# Mutations in an antibody Fv against a helix-turn-helix transcriptional regulator

The target is a helix-turn-helix transcriptional regulator: MKKKEDLPDCPVATTLQILGSKWKLFIIKDLLVRPWRFNELKNDLDGISQKVLTQSLRSMEEDGIIVRREIESRPPKIVEYALSPLGETLRPLIDEMRKWGNYYKTQVTK

The starting Fv, numbered sequentially along each chain, is: VH: EVQLVQSGAEVKKPGASVKVSCKASGYDFTSSYIHWVRQAPGQGLEWIGGIFVLGSSPRYRRKFQGRVTMTADTSTSTVYMELSSLRSEDTAVYYCTRFNVKLLSFYFDYWGQGTLVTVSS VL: DVQVTQSPSSLSASVGDRVTITCRSSQSLKMISGLNQLSWYLHKPGKAPQLLIYGASNLESGVPDRFSGSGSGTDFTLTISSLQPEDFATYYCLQSYVSPFTFGQGTKVEIK

Predicted structure:
């Protein structure tokens, strides 16, 4: 959990501090569809290393954006990642990023 | 002061639909997350689902998926829950409640007064 | 889905008694930060539920300090140090760790 004093005064800067990795944004986009297992995320996120995915998921858990769920407790354990209730509130942000990205593409390519 | 005021009691026949309103006041509605909880006679509290007011995809408990729709109207600061294909077991008091996050704790801090929905032949 | 089970289902008590209610979750509600996603509510017939405790142990503003919450992980307790006439009600715990949110079955506290 981050202390209030560790967060920037600017709200946009606060958002960047929490989400300021393309990998975190891609993970959120995937988790908005459904929960995912670690290996599913790794395979979907072309080019991500196991180390970077682990670090990203840990950071997002610490910020309260995602939760880790055990689906099967007996070995081999089955673990999924899902958006927390706080993480679910990011959908409008991701939608607006998508809309603007599409707009930018239409303006600069044709 | 935060208030959630719900529409009045409804009596419906099986197979009908009901739409319950929840008008919010006393806080910034546009950053609110409203959930719905019901209690059938003699039963405990049951979570139905929730909607982030600015979100495009409400979240519903699986047993209600396909029968429940939650919407929000920011111009009137009102959230709606519509439950279709009503059955007698849907007879309950329906509450809207504000989902809150304080220091990353997730909980329901304010509740509407409840709306009794009775489904009978 | 995460299940939460309350104990006891009901109890009888007198004004002034110390009352404890337990809530057990089928899996840990503890975030990696150490925070527990469990809250406690009071519910009287004909009235809306009322928040008492959030984050397992944090007393909501305006709730009397005779109410307290404790526990971590899977085991949680609500305590009423000295029961008052207005405390006869049904009490619910809620896990909010992950959707779907699930309430305990309730504990009815009745006057002896």
């Amino acid at each position: 959990m981050k202390k209030k004093e560790d967060l920037p005064d600017c709200p946009v800067a606060t958002t960047l501090q929490i989400l300021g990795s393309k990998w975190k944004l891609f993970i959120i986009k995937d988790l908005l569809v459904r929960p995912w297992r670690f290996n599913e995320l790794k395979n979907d996120l072309d080019g991500i290393s196991q180390k970077v995915l682990t670090q990203s998921l840990r950071s997002m858990e610490e910020d309260g954006i995602i939760v880790r769920r055990e689906i099967e407790s007996r070995p081999p354990k089955i673990v999924e990642y899902a958006l927390s209730p706080l993480g679910e509130t990011l959908r409008p942000l991701i939608d607006e990023m998508r809309k603007w990205g599409n707009y930018y593409k239409t303006q600069v390519t044709k | 002061e935060v208030q959630l005021v719900q529409s009045g009691a409804e009596v419906k026949k099986p197979g009908a639909s009901v739409k319950v309103s929840c008008k919010a006041s006393g806080y910034d509605f546009t950053s609110s997350y409203i959930h719905w909880v019901r209690q059938a006679p003699g039963q405990g509290l049951e979570w139905i689902g929730g909607i982030f007011v600015l979100g495009s995809s409400p979240r519903y408990r699986r047993k209600f998926q396909g029968r429940v729709t939650m919407t929000a109207d920011t111009s009137t600061s009102t959230v709606y829950m519509e439950l279709s294909s009503l059955r007698s077991e849907d007879t309950a008091v329906y509450y809207c409640t504000r989902f809150n996050v304080k220091l990353l704790s997730f909980y329901f801090d304010y509740w509407g007064q409840g709306t009794l929905v009775t489904v009978s032949s | 889905d995460v299940q939460v089970t309350q104990s006891p289902s009901s109890l009888s008590a007198s004004v002034g008694d110390r009352v404890t209610i337990t809530c057990r979750s089928s899996q840990s509600l503890k975030m990696i930060s150490g925070l527990n996603q469990l809250s406690w509510y009071l519910h009287k017939p004909g009235k809306a539920p009322q928040l008492l405790i959030y984050g397992a142990s944090n007393l909501e503003s305006g709730v009397p300090d005779r109410f307290s919450g404790s526990g971590s992980g899977t085991d949680f307790t609500l305590t009423i140090s000295s029961l008052q006439p207005e405390d006869f009600a049904t009490y619910y715990c809620l896990q909010s760790y992950v959707s779907p949110f699930t309430f305990g079955q309730g504990t009815k506290v009745e006057i002896k």

All structures and binding outcomes here are computational predictions, and none has been measured.

Round 1. Heavy L54K replaces a CDR-H2 leucine that only grazes target Pro92. Following this mutation, the binder is predicted to hold the target about as tightly as the start, which remains the working design. The lysine settles against Pro92, but heavy Ser57 leaves target Arg91, so the gain and loss may cancel.

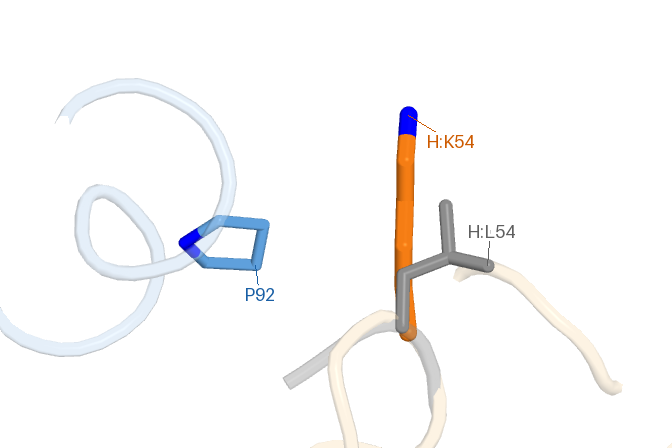
Heavy L54K beside target Pro92, with the old side chain in gray, the new one in orange and the target in blue. These views use one predicted model apiece and draw its polar contacts as dashes; the discussion ignores those that don't recur across predictions.

Round 2. Heavy F52Y adds a hydroxyl to a CDR-H2 ring that lies against target Thr89 and Pro92. The variant's predicted affinity decreases. The complex cannot be modelled reliably, so I can only suggest that this partly nonpolar patch has no room or partner for the hydroxyl.

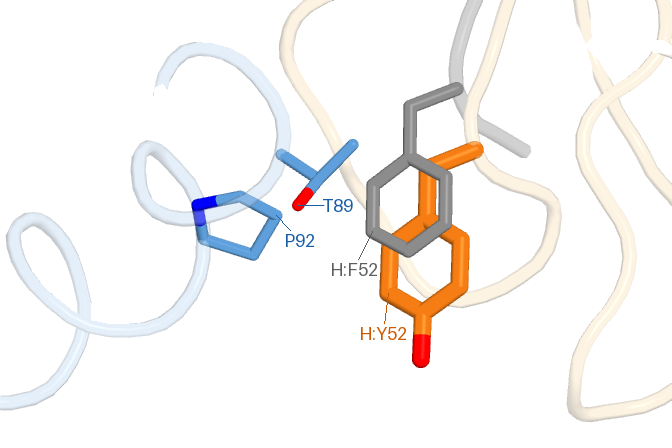
Heavy F52Y with target Thr89 and Pro92.

Round 3. Light Y97Q changes a CDR-L3 tyrosine that rests on target Val67 and hydrogen-bonds to the backbone of Arg68. By prediction, it probably impairs binding. No trustworthy arrangement of the complex emerges. Glutamine can form hydrogen bonds, but it presumably lacks the reach and flat surface needed to make both contacts.

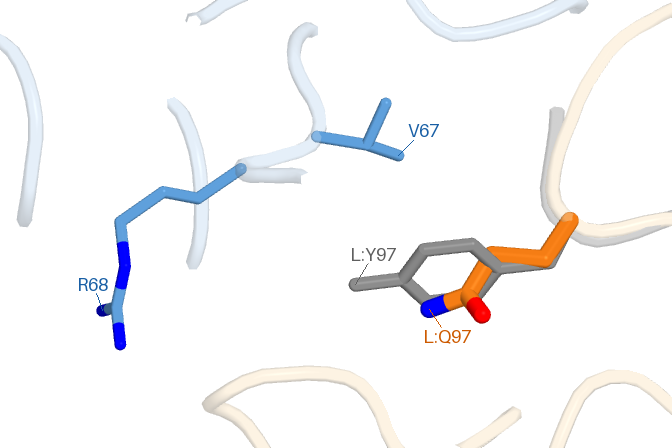
Light Y97Q with target Val67 and Arg68.

Round 4. Next door, light V98Y replaces a valine that contacts target Val67 and Arg69. Introducing the tyrosine lowers the computed affinity. The binder's placement is again uncertain, though a large ring may simply fit poorly against this target strand.

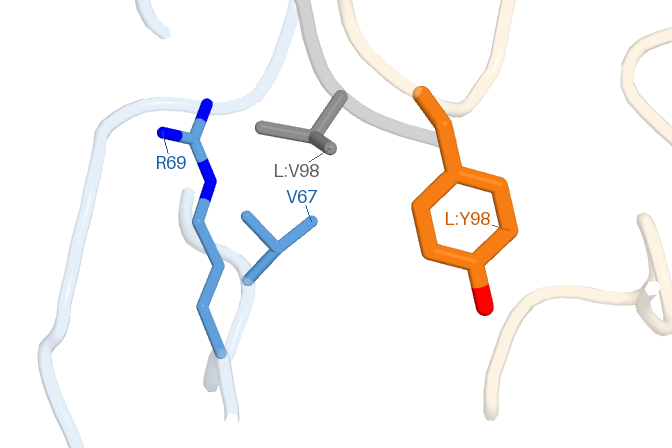
Light V98Y with target Val67 and Arg69.

Round 5. Light L35K changes a CDR-L1 leucine that has no consistent contact with the target. Predicted affinity is improved, and this becomes the working design. The lysine finds no regular partner in this model either. Elsewhere, heavy Leu104 and light Met31 both meet target Gly64, while Met31 leaves target Val67 and heavy Arg59 stops packing against target Glu88. The effect may be indirect, but the contacts do not clearly explain it.

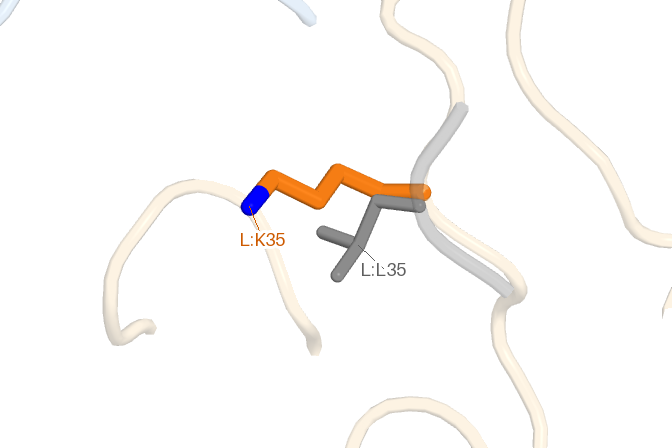
Light L35K, with no target residue near enough to draw.

Round 6. Heavy L103Q + light S33N changes two residues near target Met1, which the CDR-H3 leucine brushes and the CDR-L1 serine sits against. With both in place, the modelled binder appears to outbind the working design, and both are carried forward. Heavy Gln103 still hardly reaches Met1. Light Asn33 keeps that contact, adds one with target Glu62 and hydrogen-bonds to its backbone. Light Gln27 also bonds to the backbone of target Glu70, and light Met31 regains target Val67, while heavy Ser57 and Leu104 lose target Arg91 and Gly64, respectively. The asparagine's bond is a plausible cause, although neither mutation is tested alone.

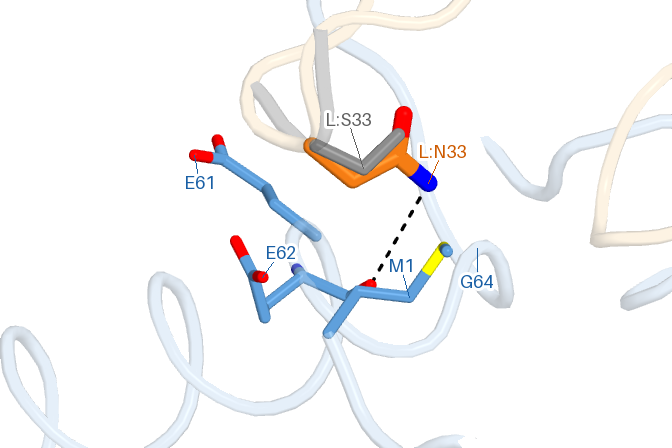
Light S33N with target Met1, Glu61, Glu62 and Gly64.

Round 7. Light F101Y puts a hydroxyl on the CDR-L3 ring that covers target Pro85. Following this mutation, the binder is expected to bind far less tightly than the working design. The ring stays on Pro85, but light Ser99 loses a hydrogen bond to target Glu88. Heavy Ser57 returns to target Arg91, and heavy Arg59 comes close to that same positive charge. Accommodating the hydroxyl may disturb the neighbouring polar contacts.

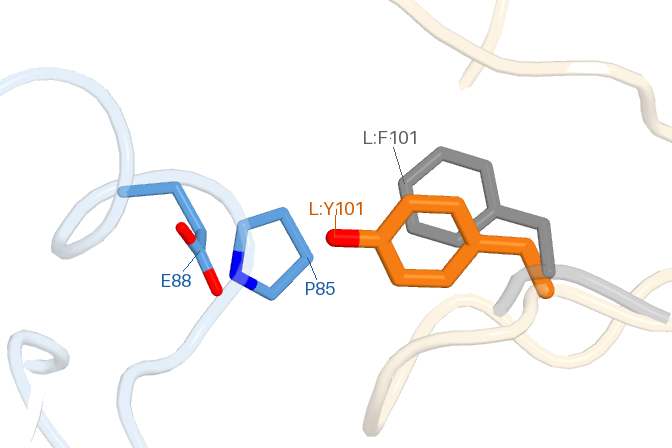
Light F101Y with target Pro85 and Glu88.

Round 8. Heavy L54P returns to the leucine at the edge of target Pro92. The variant's predicted affinity increases, and the proline joins the working design. It touches Pro92 just as lightly, and heavy Tyr33 loses a hydrogen bond to target Glu88, so added contact is no explanation. Since lysine here makes little difference, I suspect that proline's restricted backbone steadies CDR-H2 in a useful shape.

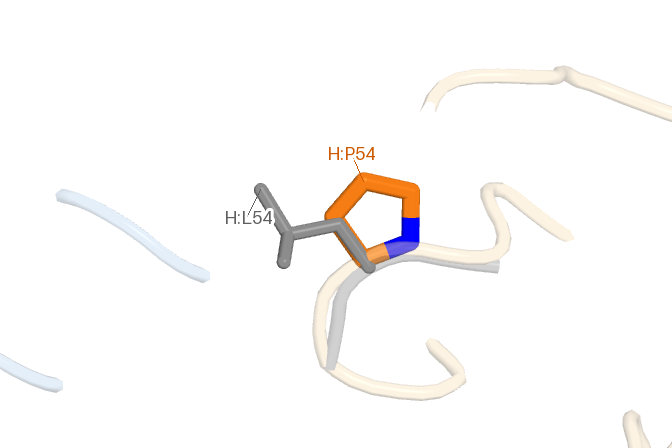
Heavy L54P, with no target residue near enough to draw.

Round 9. Heavy F52H + light Y97F alters the ring on target Thr89 and Pro92, along with the tyrosine that engages target Val67 and Arg68. In the prediction, the pair probably impairs binding severely. Both new rings keep their packing partners, but light Phe97 cannot bond to the Arg68 backbone. Heavy Ser57 also leaves Pro92, while heavy Arg59 packs against target Glu88. The missing bond, the smaller and more polar histidine, or both could be responsible.

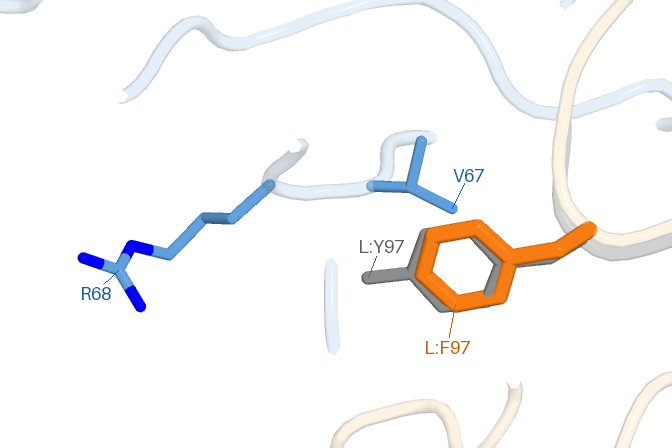
Light Y97F with target Val67 and Arg68.

Round 10. Light N33Q + Y97S changes two residues that bond to the target backbone, at Glu62 and Arg68 respectively. Introducing them lowers the computed affinity sharply. Light Gln33 turns from Glu62 to pack against target Met1 and bond to its backbone, and light Lys35 loses a contact it has by now made with Met1. Light Ser97 merely skims target Val67, Ser84 and Pro85. Heavy Leu104 gains target Gly64 and light Val98 gains target Arg69, evidently without compensating. Glutamine may be too long and serine too short, but their shares cannot be separated.

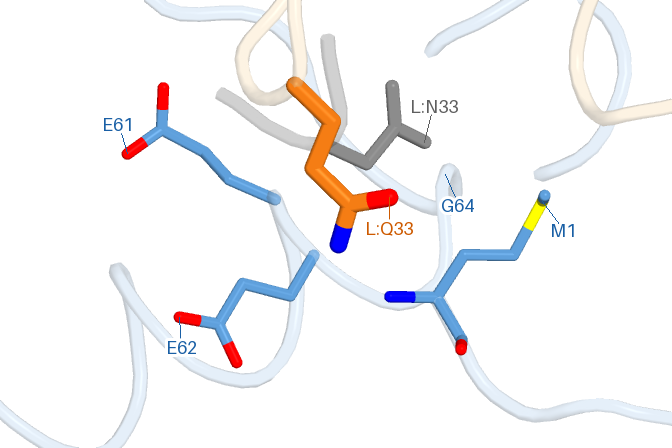
Light N33Q with target Met1, Glu61, Glu62 and Gly64.

Round 11. Light S99G removes the CDR-L3 side chain that hydrogen-bonds to target Glu88. Predicted affinity is essentially unaltered, and the working design keeps its serine. Glycine makes no lasting contact, which suggests that the bond is worth little, perhaps because water serves the carboxylate equally well. Its loss is therefore unlikely to explain round 7 on its own.

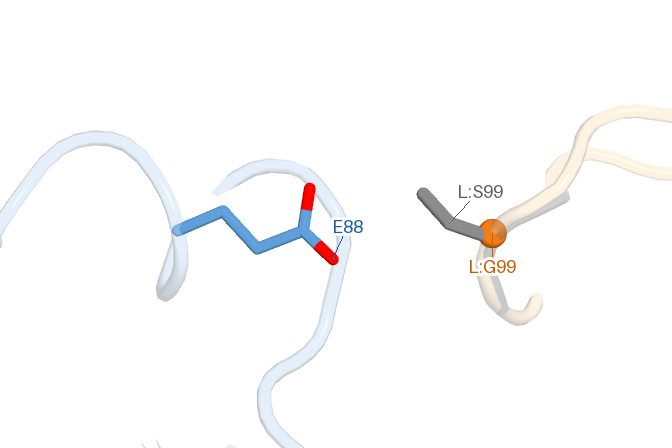
Light S99G with target Glu88.

Round 12. Heavy P54L + S57G restores the leucine at the fringe of target Pro92 and trims a serine that now rests against it. With both in place, the modelled binder appears to fall far short of the working design. Heavy Leu54 only grazes Pro92, and heavy Gly57 is left with a faint contact to target Arg91, although heavy Tyr33 recovers its bond to target Glu88. Round 8 implies that removing the proline accounts for some of the drop. Glycine may add to it by giving up packing and loosening the loop.

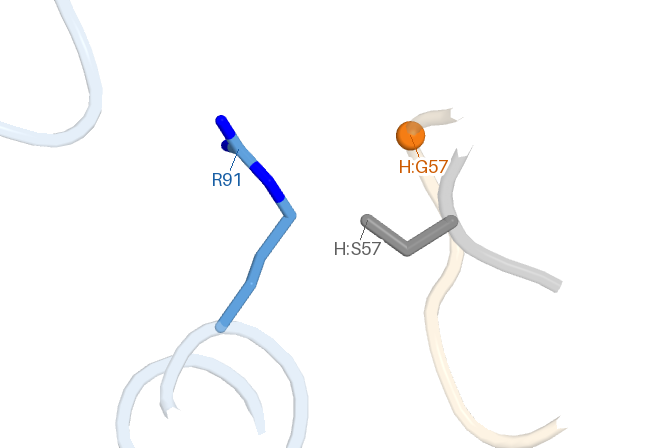
Heavy S57G with target Arg91, the old binder superimposed on the new pose.

Round 13. Heavy Y33F + G55Y takes the hydroxyl from a CDR-H1 tyrosine lying on target Thr89 and enlarges a CDR-H2 glycine that scarcely meets target Pro92. The variant's predicted affinity decreases greatly. Heavy Phe33 stays on Thr89, and heavy Leu104 picks up target Gly64. Heavy Tyr55 now covers Pro92, but heavy Phe52 and Ser57 both lose it. The new ring seems to crowd out its neighbours, though the missing hydroxyl could matter too.

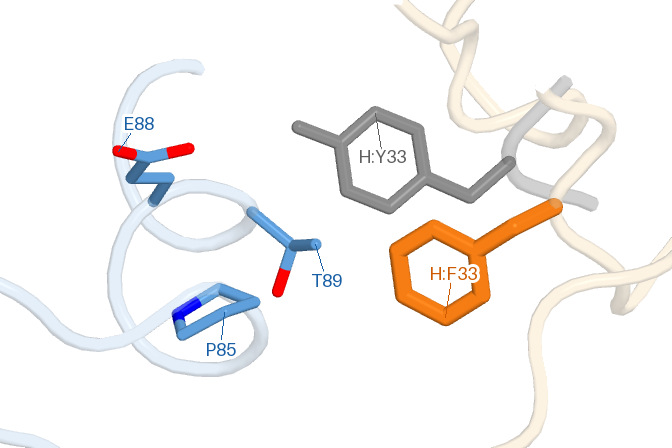
Heavy Y33F with target Pro85, Glu88 and Thr89.

Round 14. Heavy R59K + light S99K changes two partners of target Glu88: the CDR-H2 arginine that forms a salt bridge with it and the serine that hydrogen-bonds to it. The prediction is that the pair probably impairs binding, and it is not kept. Light Lys99 packs against Glu88 and takes over the salt bridge, while heavy Lys59 almost loses touch. The relocated bridge may be a poor substitute for arginine's broad guanidinium group, but either mutation could carry the cost.

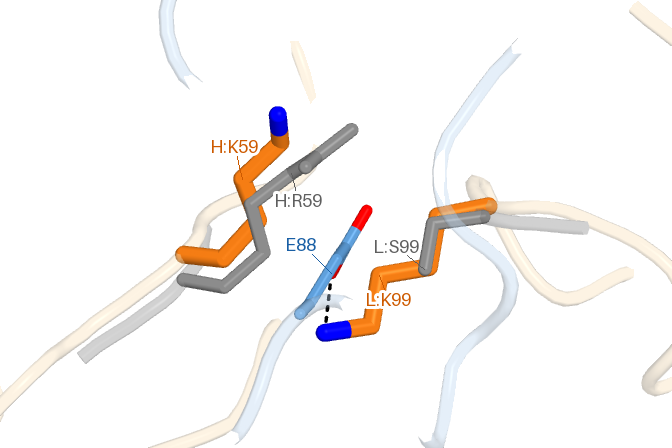
Light S99K + heavy R59K with target Glu88.

The best design in the series is that of round 8, with heavy L54P + L103Q and light S33N + L35K. It is predicted to bind far better than the start, and its interface is modelled with confidence.

Its sequence is: VH: EVQLVQSGAEVKKPGASVKVSCKASGYDFTSSYIHWVRQAPGQGLEWIGGIFVPGSSPRYRRKFQGRVTMTADTSTSTVYMELSSLRSEDTAVYYCTRFNVKQLSFYFDYWGQGTLVTVSS VL: DVQVTQSPSSLSASVGDRVTITCRSSQSLKMINGKNQLSWYLHKPGKAPQLLIYGASNLESGVPDRFSGSGSGTDFTLTISSLQPEDFATYYCLQSYVSPFTFGQGTKVEIK

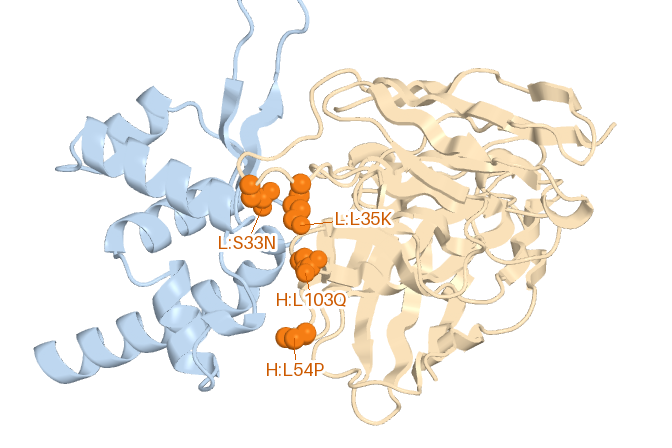
The whole final complex, with the target in pale blue, the binder in pale orange and the side chains that differ from the start as orange spheres.

The predictions favor a binder that lays aromatic rings over the target's stretch from Ser84 to Pro92. Heavy Phe99, heavy Phe106 and light Phe101 gather around target Pro85, while heavy Tyr33 and Phe52 cover target Thr89, with Phe52 extending to Pro92. At heavy 52 and light 101, phenylalanine is preferred to tyrosine. In the rest of CDR-H2, the favored combination is proline at 54, glycine at 55, serine at 57 and arginine at 59, which pairs with target Glu88.

On the light chain, the models favor side chains of a length that reaches the target backbone: Tyr97 to target Arg68 and, on the evidence of paired mutations only, Asn33 to target Glu62. A compact valine suits light 98 beside target Val67, and lysine is preferred to leucine at light 35, whereas the hydrogen bond from light Ser99 looks dispensable. The changes to avoid are adding hydroxyls to heavy Phe52 or light Phe101, replacing light Tyr97, and putting a bulky ring at light 98 or, less certainly, heavy 55.